Client: A tryptophan in one of the target's loops stands out at this site, with charged side chains nearby. The target is a bacterial WYL domain-containing protein, and the binder is a nanobody.

The target sequence is: MYRNKFIQAIHDLRKVKLSFFSKEDGRVVERTCAPMDFGPSRRAKNKADRYHLWDYDSDTKQHVLSLLPGQVQNIEVLESSFKPSEFVTWATDWVVPRNWGTYS

The starting nanobody is: QLQLVESGGGLVQPGGSLRLSCEASGFTFSLYNMGWYRQAPGKQRELVAFIRSDGREVYADSVKGRFTISRDNAKNTVYLQMNSLRPEDTAIYYCAANDDGGYPPYIYWGKGTPVTVSS

Backbone model:
Amino acid sequence: MYRNKFIQAIHDLRKVKLSFFSKEDGRVVERTCAPMDFGPSRRAKNKADRYHLWDYDSDTKQHVLSLLPGQVQNIEVLESSFKPSEFVTWATDWVVPRNWGTYS
Amino acid sequence: QLQLVESGGGLVQPGGSLRLSCEASGFTFSLYNMGWYRQAPGKQRELVAFIRSDGREVYADSVKGRFTISRDNAKNTVYLQMNSLRPEDTAIYYCAANDDGGYPPYIYWGKGTPVTVSS
């Protein structure tokens, strides 16, 4: 369970290195991400809590990863930081409270 | 279907006031985050203010202290009171509704109401 360190990285504005199994690639991949939220996805039928991340390494326009805990192999908190303005373009309604200024 | 209908835009002198209204239908209004965006010619659409379903308000720095967003869930209406207007506030103002819980949420847009601030 990486929940506590993931939520702390949200508060600290720290990037994470995410390891997960990619169905497309058929293997575990690593991605540099910003941790966005931890909670259910309204659009999913299964309301279980997920890790929501912004994937900086995506080579498509789809940058958002929403992963059930069982899909996550590892989360490593990095020294590098992010700014929410790099990806937040909408009026937010986060499950996990945070102090991100205008992006809270 | 979901609809957002803006009204209250127009021509006003600098220092003046306008009150925008957005009447919503086709969804459970009290569950949605509601907001106002604006787009000036040649610029990207930008958030002006929004009000969450729980009542929390957020404002762009450029409008803090001059604009007030509010909602009336009984009337399915969100308002933007715009005071101390400046020429830089000239734009088309769009009502927006965000569904709950998306990353990003789906944004439903109104058609817009033009606001011109000119001496």
């Amino acid at each position: 369970m990486y929940r506590n360190k993931f939520i702390q990285a949200i508060h600290d504005l720290r990037k994470v290195k995410l390891s997960f199994f990619s169905k497309e690639d058929g293997r575990v991949v690593e991605r540099t991400c910003a941790p966005m939220d931890f909670g259910p996805s309204r659009r999913a039928k299964n309301k279980a809590d997920r890790y929501h991340l912004w994937d900086y390494d995506s080579d498509t326009k789809q940058h958002v990863l929403s992963l059930l805990p069982g899909q996550v192999q590892n989360i490593e908190v990095l020294e590098s930081s992010f700014k929410p303005s790099e990806f937040v373009t909408w009026a937010t309604d986060w499950v996990v409270p945070r102090n991100w200024g205008t992006y809270s | 279907q979901l609809q957002l209908v803006e009204s209250g835009g127009g021509l006003v002198q600098p220092g003046g006031s306008l009150r925008l209204s957005c009447e919503a239908s086709g969804f459970t209004f009290s569950l949605y985050n509601m907001g106002w965006y604006r787009q000036a010619p040649g610029k990207q659409r930008e958030l002006v203010a929004f009000i969450r379903s729980d009542g929390r308000e957020v404002y762009a720095d450029s409008v803090k202290g001059r604009f007030t967003i509010s909602r009336d869930n009984a009337k399915n209406t969100v308002y933007l009171q715009m005071n101390s207007l400046r020429p830089e506030d000239t734009a088309i103002y769009y009502c927006a509704a965000n569904d709950d819980g998306g990353y990003p949420p789906y944004i439903y847009w109104g058609k817009g109401t033009p606001v011109t601030v000119s001496s």

How do they meet?

Consultant: That tryptophan is W90, and the binder's CDR3 prolines, P104 and P105, rest against it. Other binder residues reach the target's A91 to D93 stretch and its arginines R42 and R43. Numbering is sequential along each chain, with no antibody scheme. All structures and effects on binding here are computed, from a model's assessment of the predicted interface, and none is measured.

Client: What does P to N at position 104 do?

Consultant: It scores below the starting design. The proline lies against target W90, and its backbone hydrogen bonds to target R43. With asparagine, the nanobody cannot be placed reliably, so there are no new contacts to explain the drop.

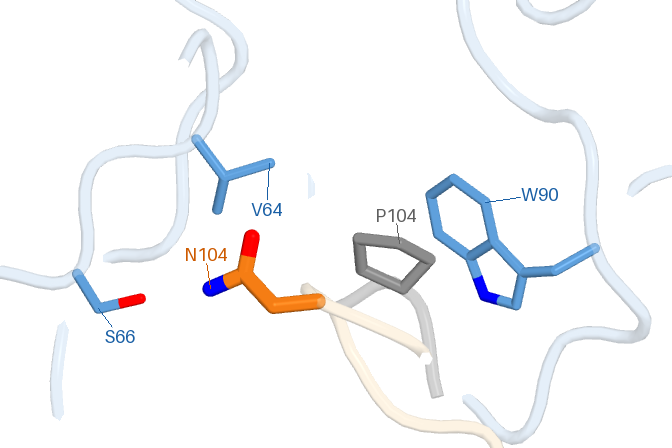
P to N at position 104, with the old side chain gray, the new one orange, and target residues V64, S66 and W90 blue. Each close-up shows one of several predicted models, with close polar atoms joined by dashes; the text goes by what most predictions agree on, which may be fewer bonds.

Client: And R to W at position 52, in CDR2?

Consultant: That change is predicted to weaken binding. The arginine hydrogen bonds to the target backbone at T92 and S104, while the variant has no trustworthy pose. A rigid indole probably cannot reproduce arginine's reach and multiple donors.

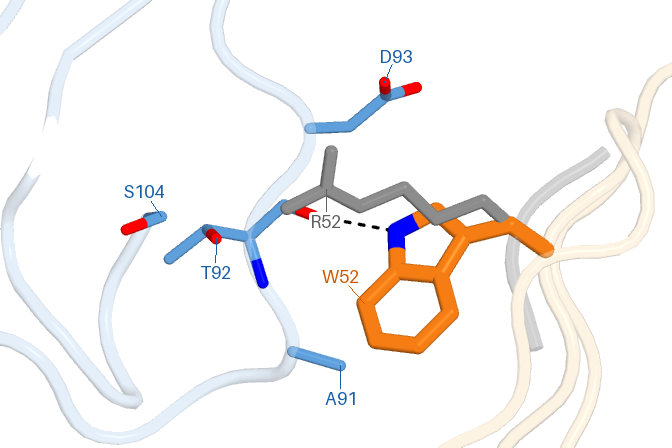
R to W at position 52, beside target A91, T92, D93 and S104.

Client: What about Y to S at position 103, in CDR3?

Consultant: The modelled interface deteriorates. The tyrosine nestles among target M36, D37, H52 and W94 and hydrogen bonds to D37. Serine leaves the binding geometry uncertain. It keeps a hydroxyl, but is presumably too short to fill that pocket.

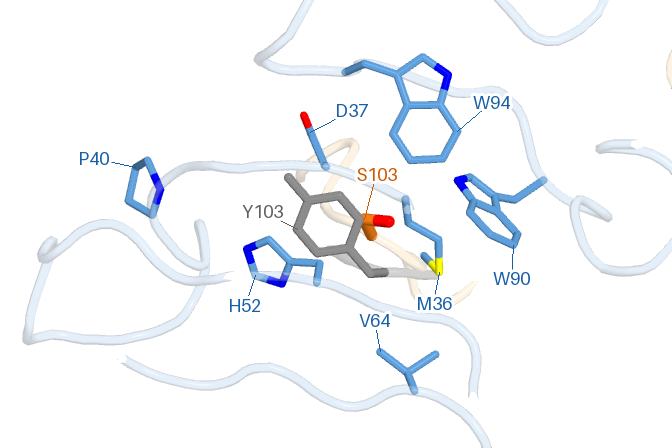
Y to S at position 103, among target residues including M36, D37, H52 and W94.

Client: How does F to Y at position 50 fare?

Consultant: It is predicted to be harmful. This CDR2 phenylalanine sits against target A91. An added hydroxyl may be awkward beside that small nonpolar residue, though the variant gives no dependable structure to check this against.

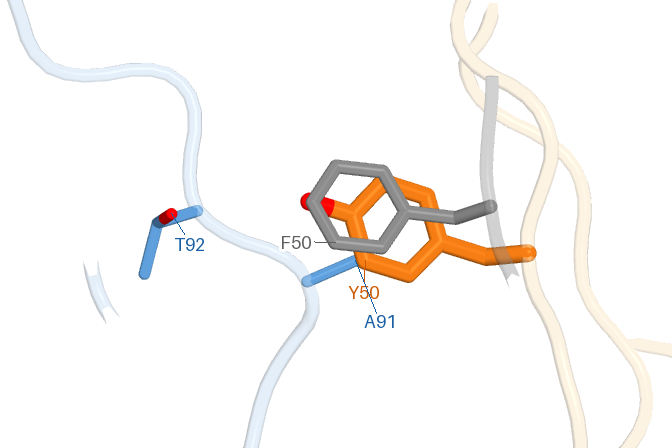
F to Y at position 50, next to target A91 and T92.

Client: What happens with P to E at position 104?

Consultant: The variant is predicted to bind more weakly, and its placement is unresolved. A flexible, charged glutamate is plausibly a poor substitute for the proline ring against target W90.

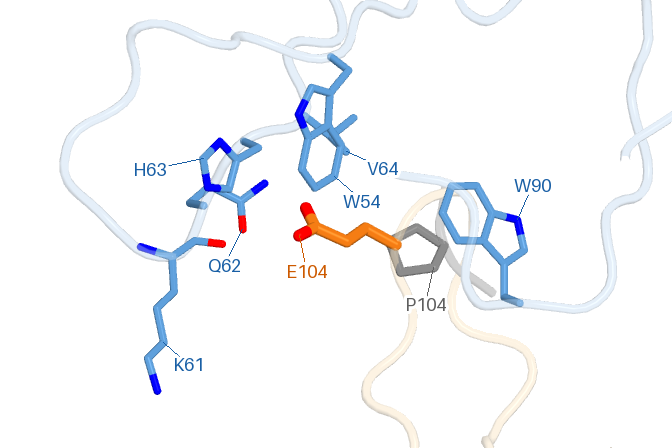
P to E at position 104, with target residues including W54, V64 and W90.

Client: And the shorter acid, P to D at position 104?

Consultant: It also scores below the start, again without a convincing pose. Shortening the acid is no remedy, which suggests that a carboxylate is unwelcome where proline meets target W90.

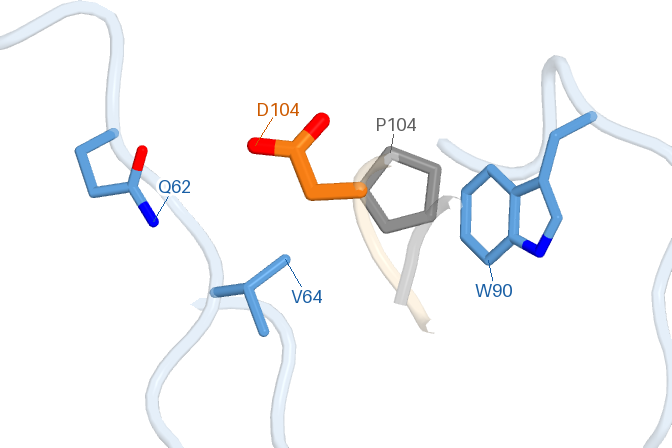
P to D at position 104, near target Q62, V64 and W90.

Client: What of F to W at position 50?

Consultant: That is predicted to be harmless, scoring about level with the start. Tryptophan touches target A91 as phenylalanine does. Binder R52 gains a salt bridge to target D93 but loses its hydrogen bond to the target's S104 backbone, perhaps an even trade. The starting design remains the running best.

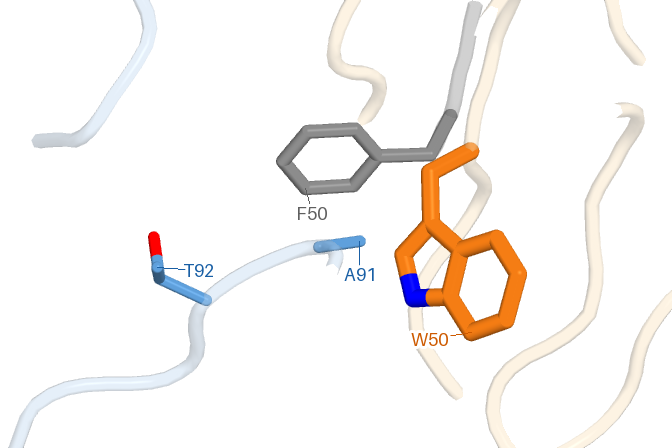
F to W at position 50, beside target A91 and T92.

Client: In CDR1, what does N to I at position 33 do?

Consultant: The modelled interface improves, and this variant becomes the running best. Asparagine hydrogen bonds to target D93, whereas isoleucine simply leans on it. An exposed hydrogen bond competes with water, so packing may be worth more here.

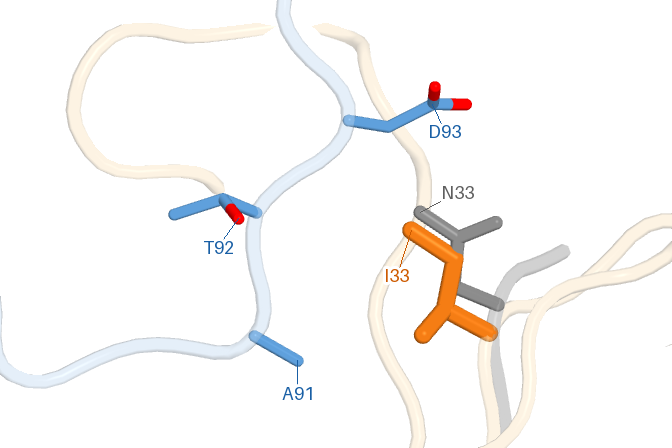
N to I at position 33, with target A91, T92 and D93.

Client: On that background, how about V to N at position 58?

Consultant: It is predicted to strengthen binding and is carried forward. This CDR2 valine only rests against target T102, but asparagine hydrogen bonds to that residue's backbone. An amide seems well suited to the loop's available peptide groups. Framework residue L47 also gains contact with the target's Y103.

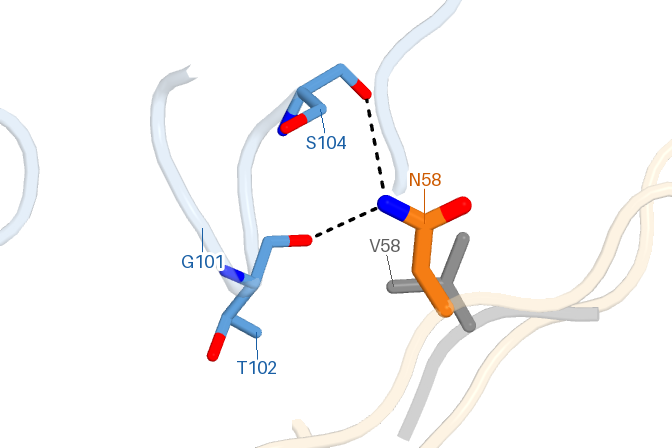
V to N at position 58, near target G101, T102 and S104.

Client: What comes of G to Y at position 102, in CDR3?

Consultant: It scores below the running best, so glycine stays. Glycine just grazes target R43, while tyrosine lies against target R42. That added contact does not explain the decline; the loop may need glycine's backbone freedom.

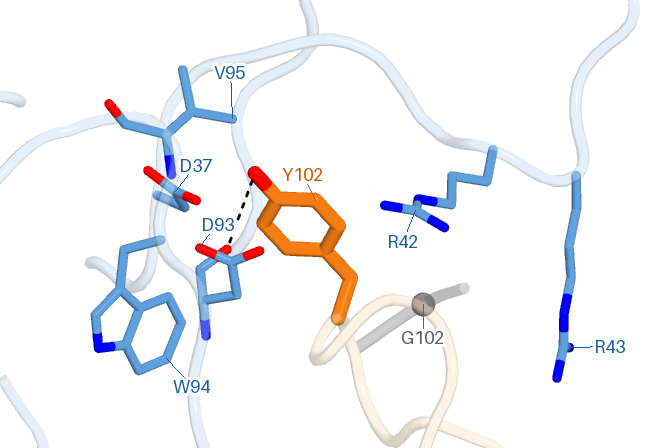
G to Y at position 102, with target residues including R42, R43 and W94.

Client: And D to S at position 100, in the same loop?

Consultant: This change is predicted to be helpful and joins the running best. Aspartate makes a salt bridge and a backbone hydrogen bond with target R42, but sits close to the like charge of target D93. Serine gives up those bonds, touches both residues and hydrogen bonds to D93. Binder R56 also gains a salt bridge to D93. Relieving the repulsion probably outweighs the lost pairing.

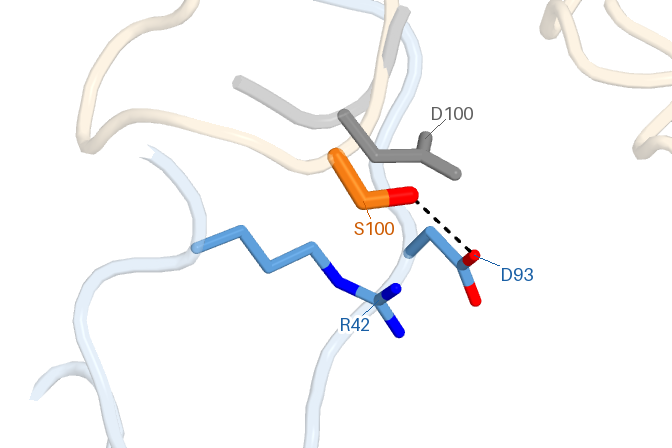
D to S at position 100, beside target R42 and D93.

Client: What if there is a reversal, N to V at position 58?

Consultant: Binding is predicted to weaken, so asparagine is retained. In the running best it hydrogen bonds to the target backbone at both T102 and S104, while valine merely touches T102. Contacts also vanish between binder I33 and target D93, binder F50 and target T92, and binder R56 and target D93. The amide may therefore help seat the neighbouring interface.

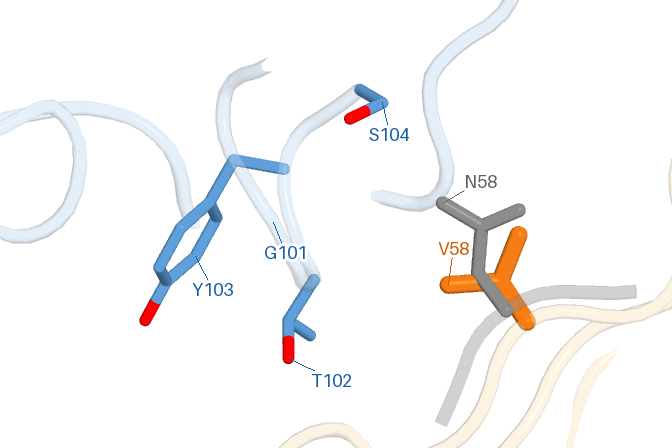
N to V at position 58, alongside target G101, T102, Y103 and S104.

Client: How does F to W at position 50 behave in the present design?

Consultant: Here the modelled interface deteriorates. Phenylalanine covers target A91 and T92. Tryptophan keeps A91 but exchanges T92 for T102, and binder L47 picks up target W90. The larger ring, tolerated in the starting design, may fit less well once its neighbours have changed. F50 stays.

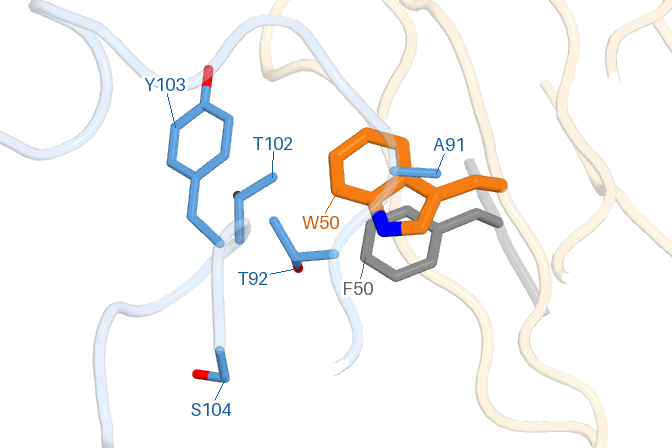
F to W at position 50, with target residues including A91, T92 and T102.

Client: What does Y to A at position 103 give?

Consultant: It scores far below the running best. Alanine only brushes target M36, V64 and W90, losing the ring's snug fit and the hydrogen bond to target D37. Binder P104 gains contact with target V64, but binder N58 loses its bond to the target's T102 backbone. As with serine, a small side chain apparently leaves the pocket unfilled.

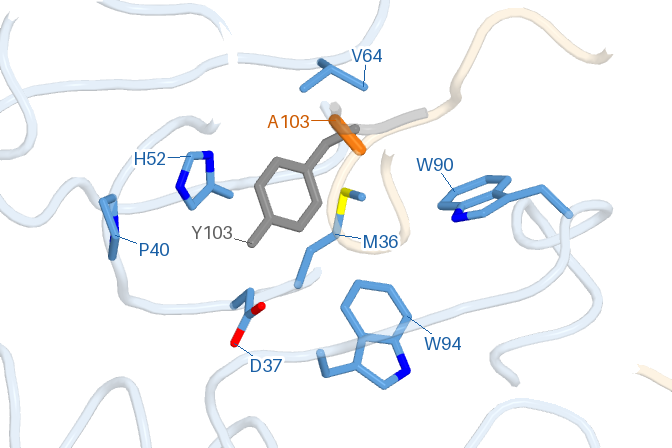
Y to A at position 103, among target residues including M36, D37, H52, V64 and W94.

Client: And S to W at position 100?

Consultant: That variant is predicted to bind much more weakly. Tryptophan still lies against target R42, but the packing and hydrogen bond with target D93 disappear, as does the salt bridge from binder R56. Removing aspartate's charge seems insufficient alone: the position appears to suit a small partner for D93.

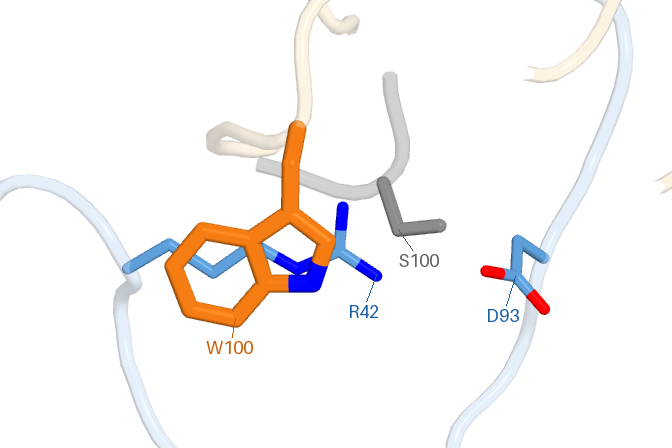
S to W at position 100, next to target R42 and D93.

Client: What does P to N at position 104 do on the running best?

Consultant: Now it is predicted to strengthen binding, and it is kept. Proline here touches only target W90, while asparagine reaches both W54 and W90. Elsewhere, binder I33 shifts from target D93 to A91, and framework Y37 moves its hydrogen bond from the target's A91 backbone to that of T89. Binder L47 gains contact with target T102 as binder Y59 loses a backbone hydrogen bond to it. The same change scores below the starting design when made there, so the intervening changes may permit this seating, though none can be singled out.

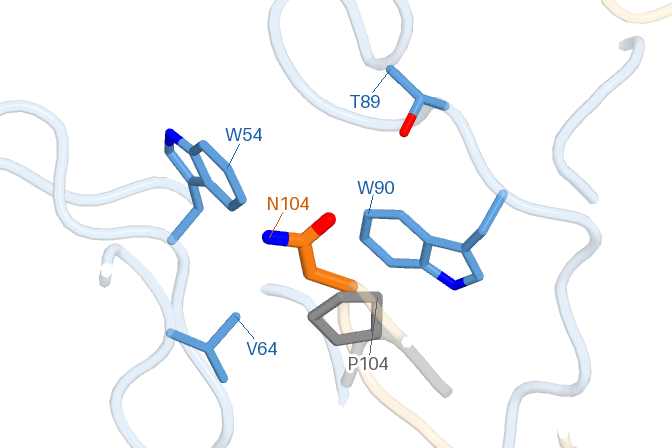
P to N at position 104, with target W54, V64, T89 and W90.

Client: What about N to I at position 98, in CDR3?

Consultant: It is predicted to be very harmful. Asparagine hydrogen bonds to the target's A91 backbone, which an isoleucine side chain cannot do, and no reliable pose emerges. Unlike the bond from position 33, this one may be an anchor.

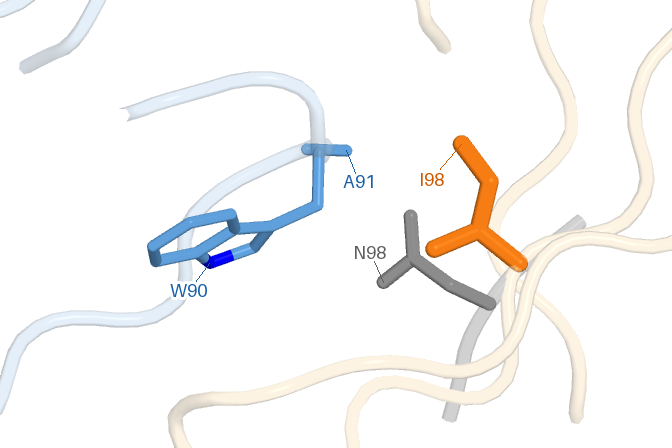
N to I at position 98, beside target W90 and A91.

Client: Which design comes out best overall?

Consultant: The one combining N to I at position 33, V to N at position 58, D to S at position 100 and P to N at position 104. It scores far above the start, and its interface is predicted with confidence.

Its sequence is: QLQLVESGGGLVQPGGSLRLSCEASGFTFSLYIMGWYRQAPGKQRELVAFIRSDGRENYADSVKGRFTISRDNAKNTVYLQMNSLRPEDTAIYYCAANDSGGYNPYIYWGKGTPVTVSS

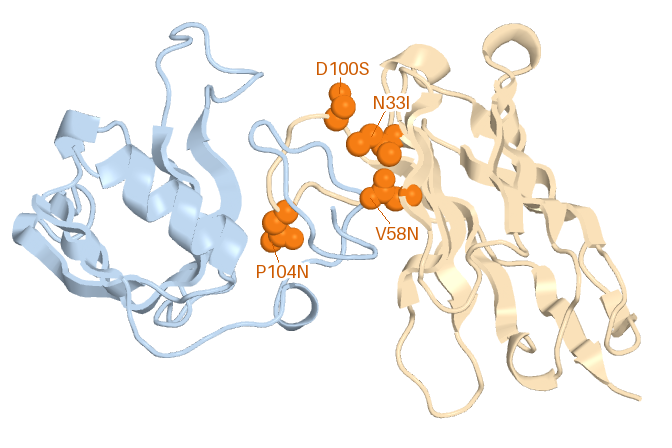
The whole final complex, with the target pale blue, the binder pale orange and the side chains that differ from the start as orange spheres.

Client: So what does this target want from a binder?

Consultant: The predictions favor a tyrosine at binder position 103, filling the pocket of target M36, H52, V64 and W94 and hydrogen bonding to D37. Target W90 is covered by binder N104, P105 and I107, although asparagine's advantage depends on the surrounding design. Nonpolar I33 and F50 on the binder suit target A91.

They also favor polar side chains that engage the target's backbone: binder N98 at A91, R52 at T92 and S104, and N58 at T102 and S104. Charges are best paired, with binder R52 and R56 facing target D93, and binder D99 facing target R43. A small, neutral serine is preferred at binder position 100, and glycine over tyrosine at 102.

On the binder, the predictions argue against shrinking residue 103, placing acids at 100 or 104, putting tryptophan at 52 or 100, enlarging F50, or trading the amides at 58 and 98 for nonpolar side chains.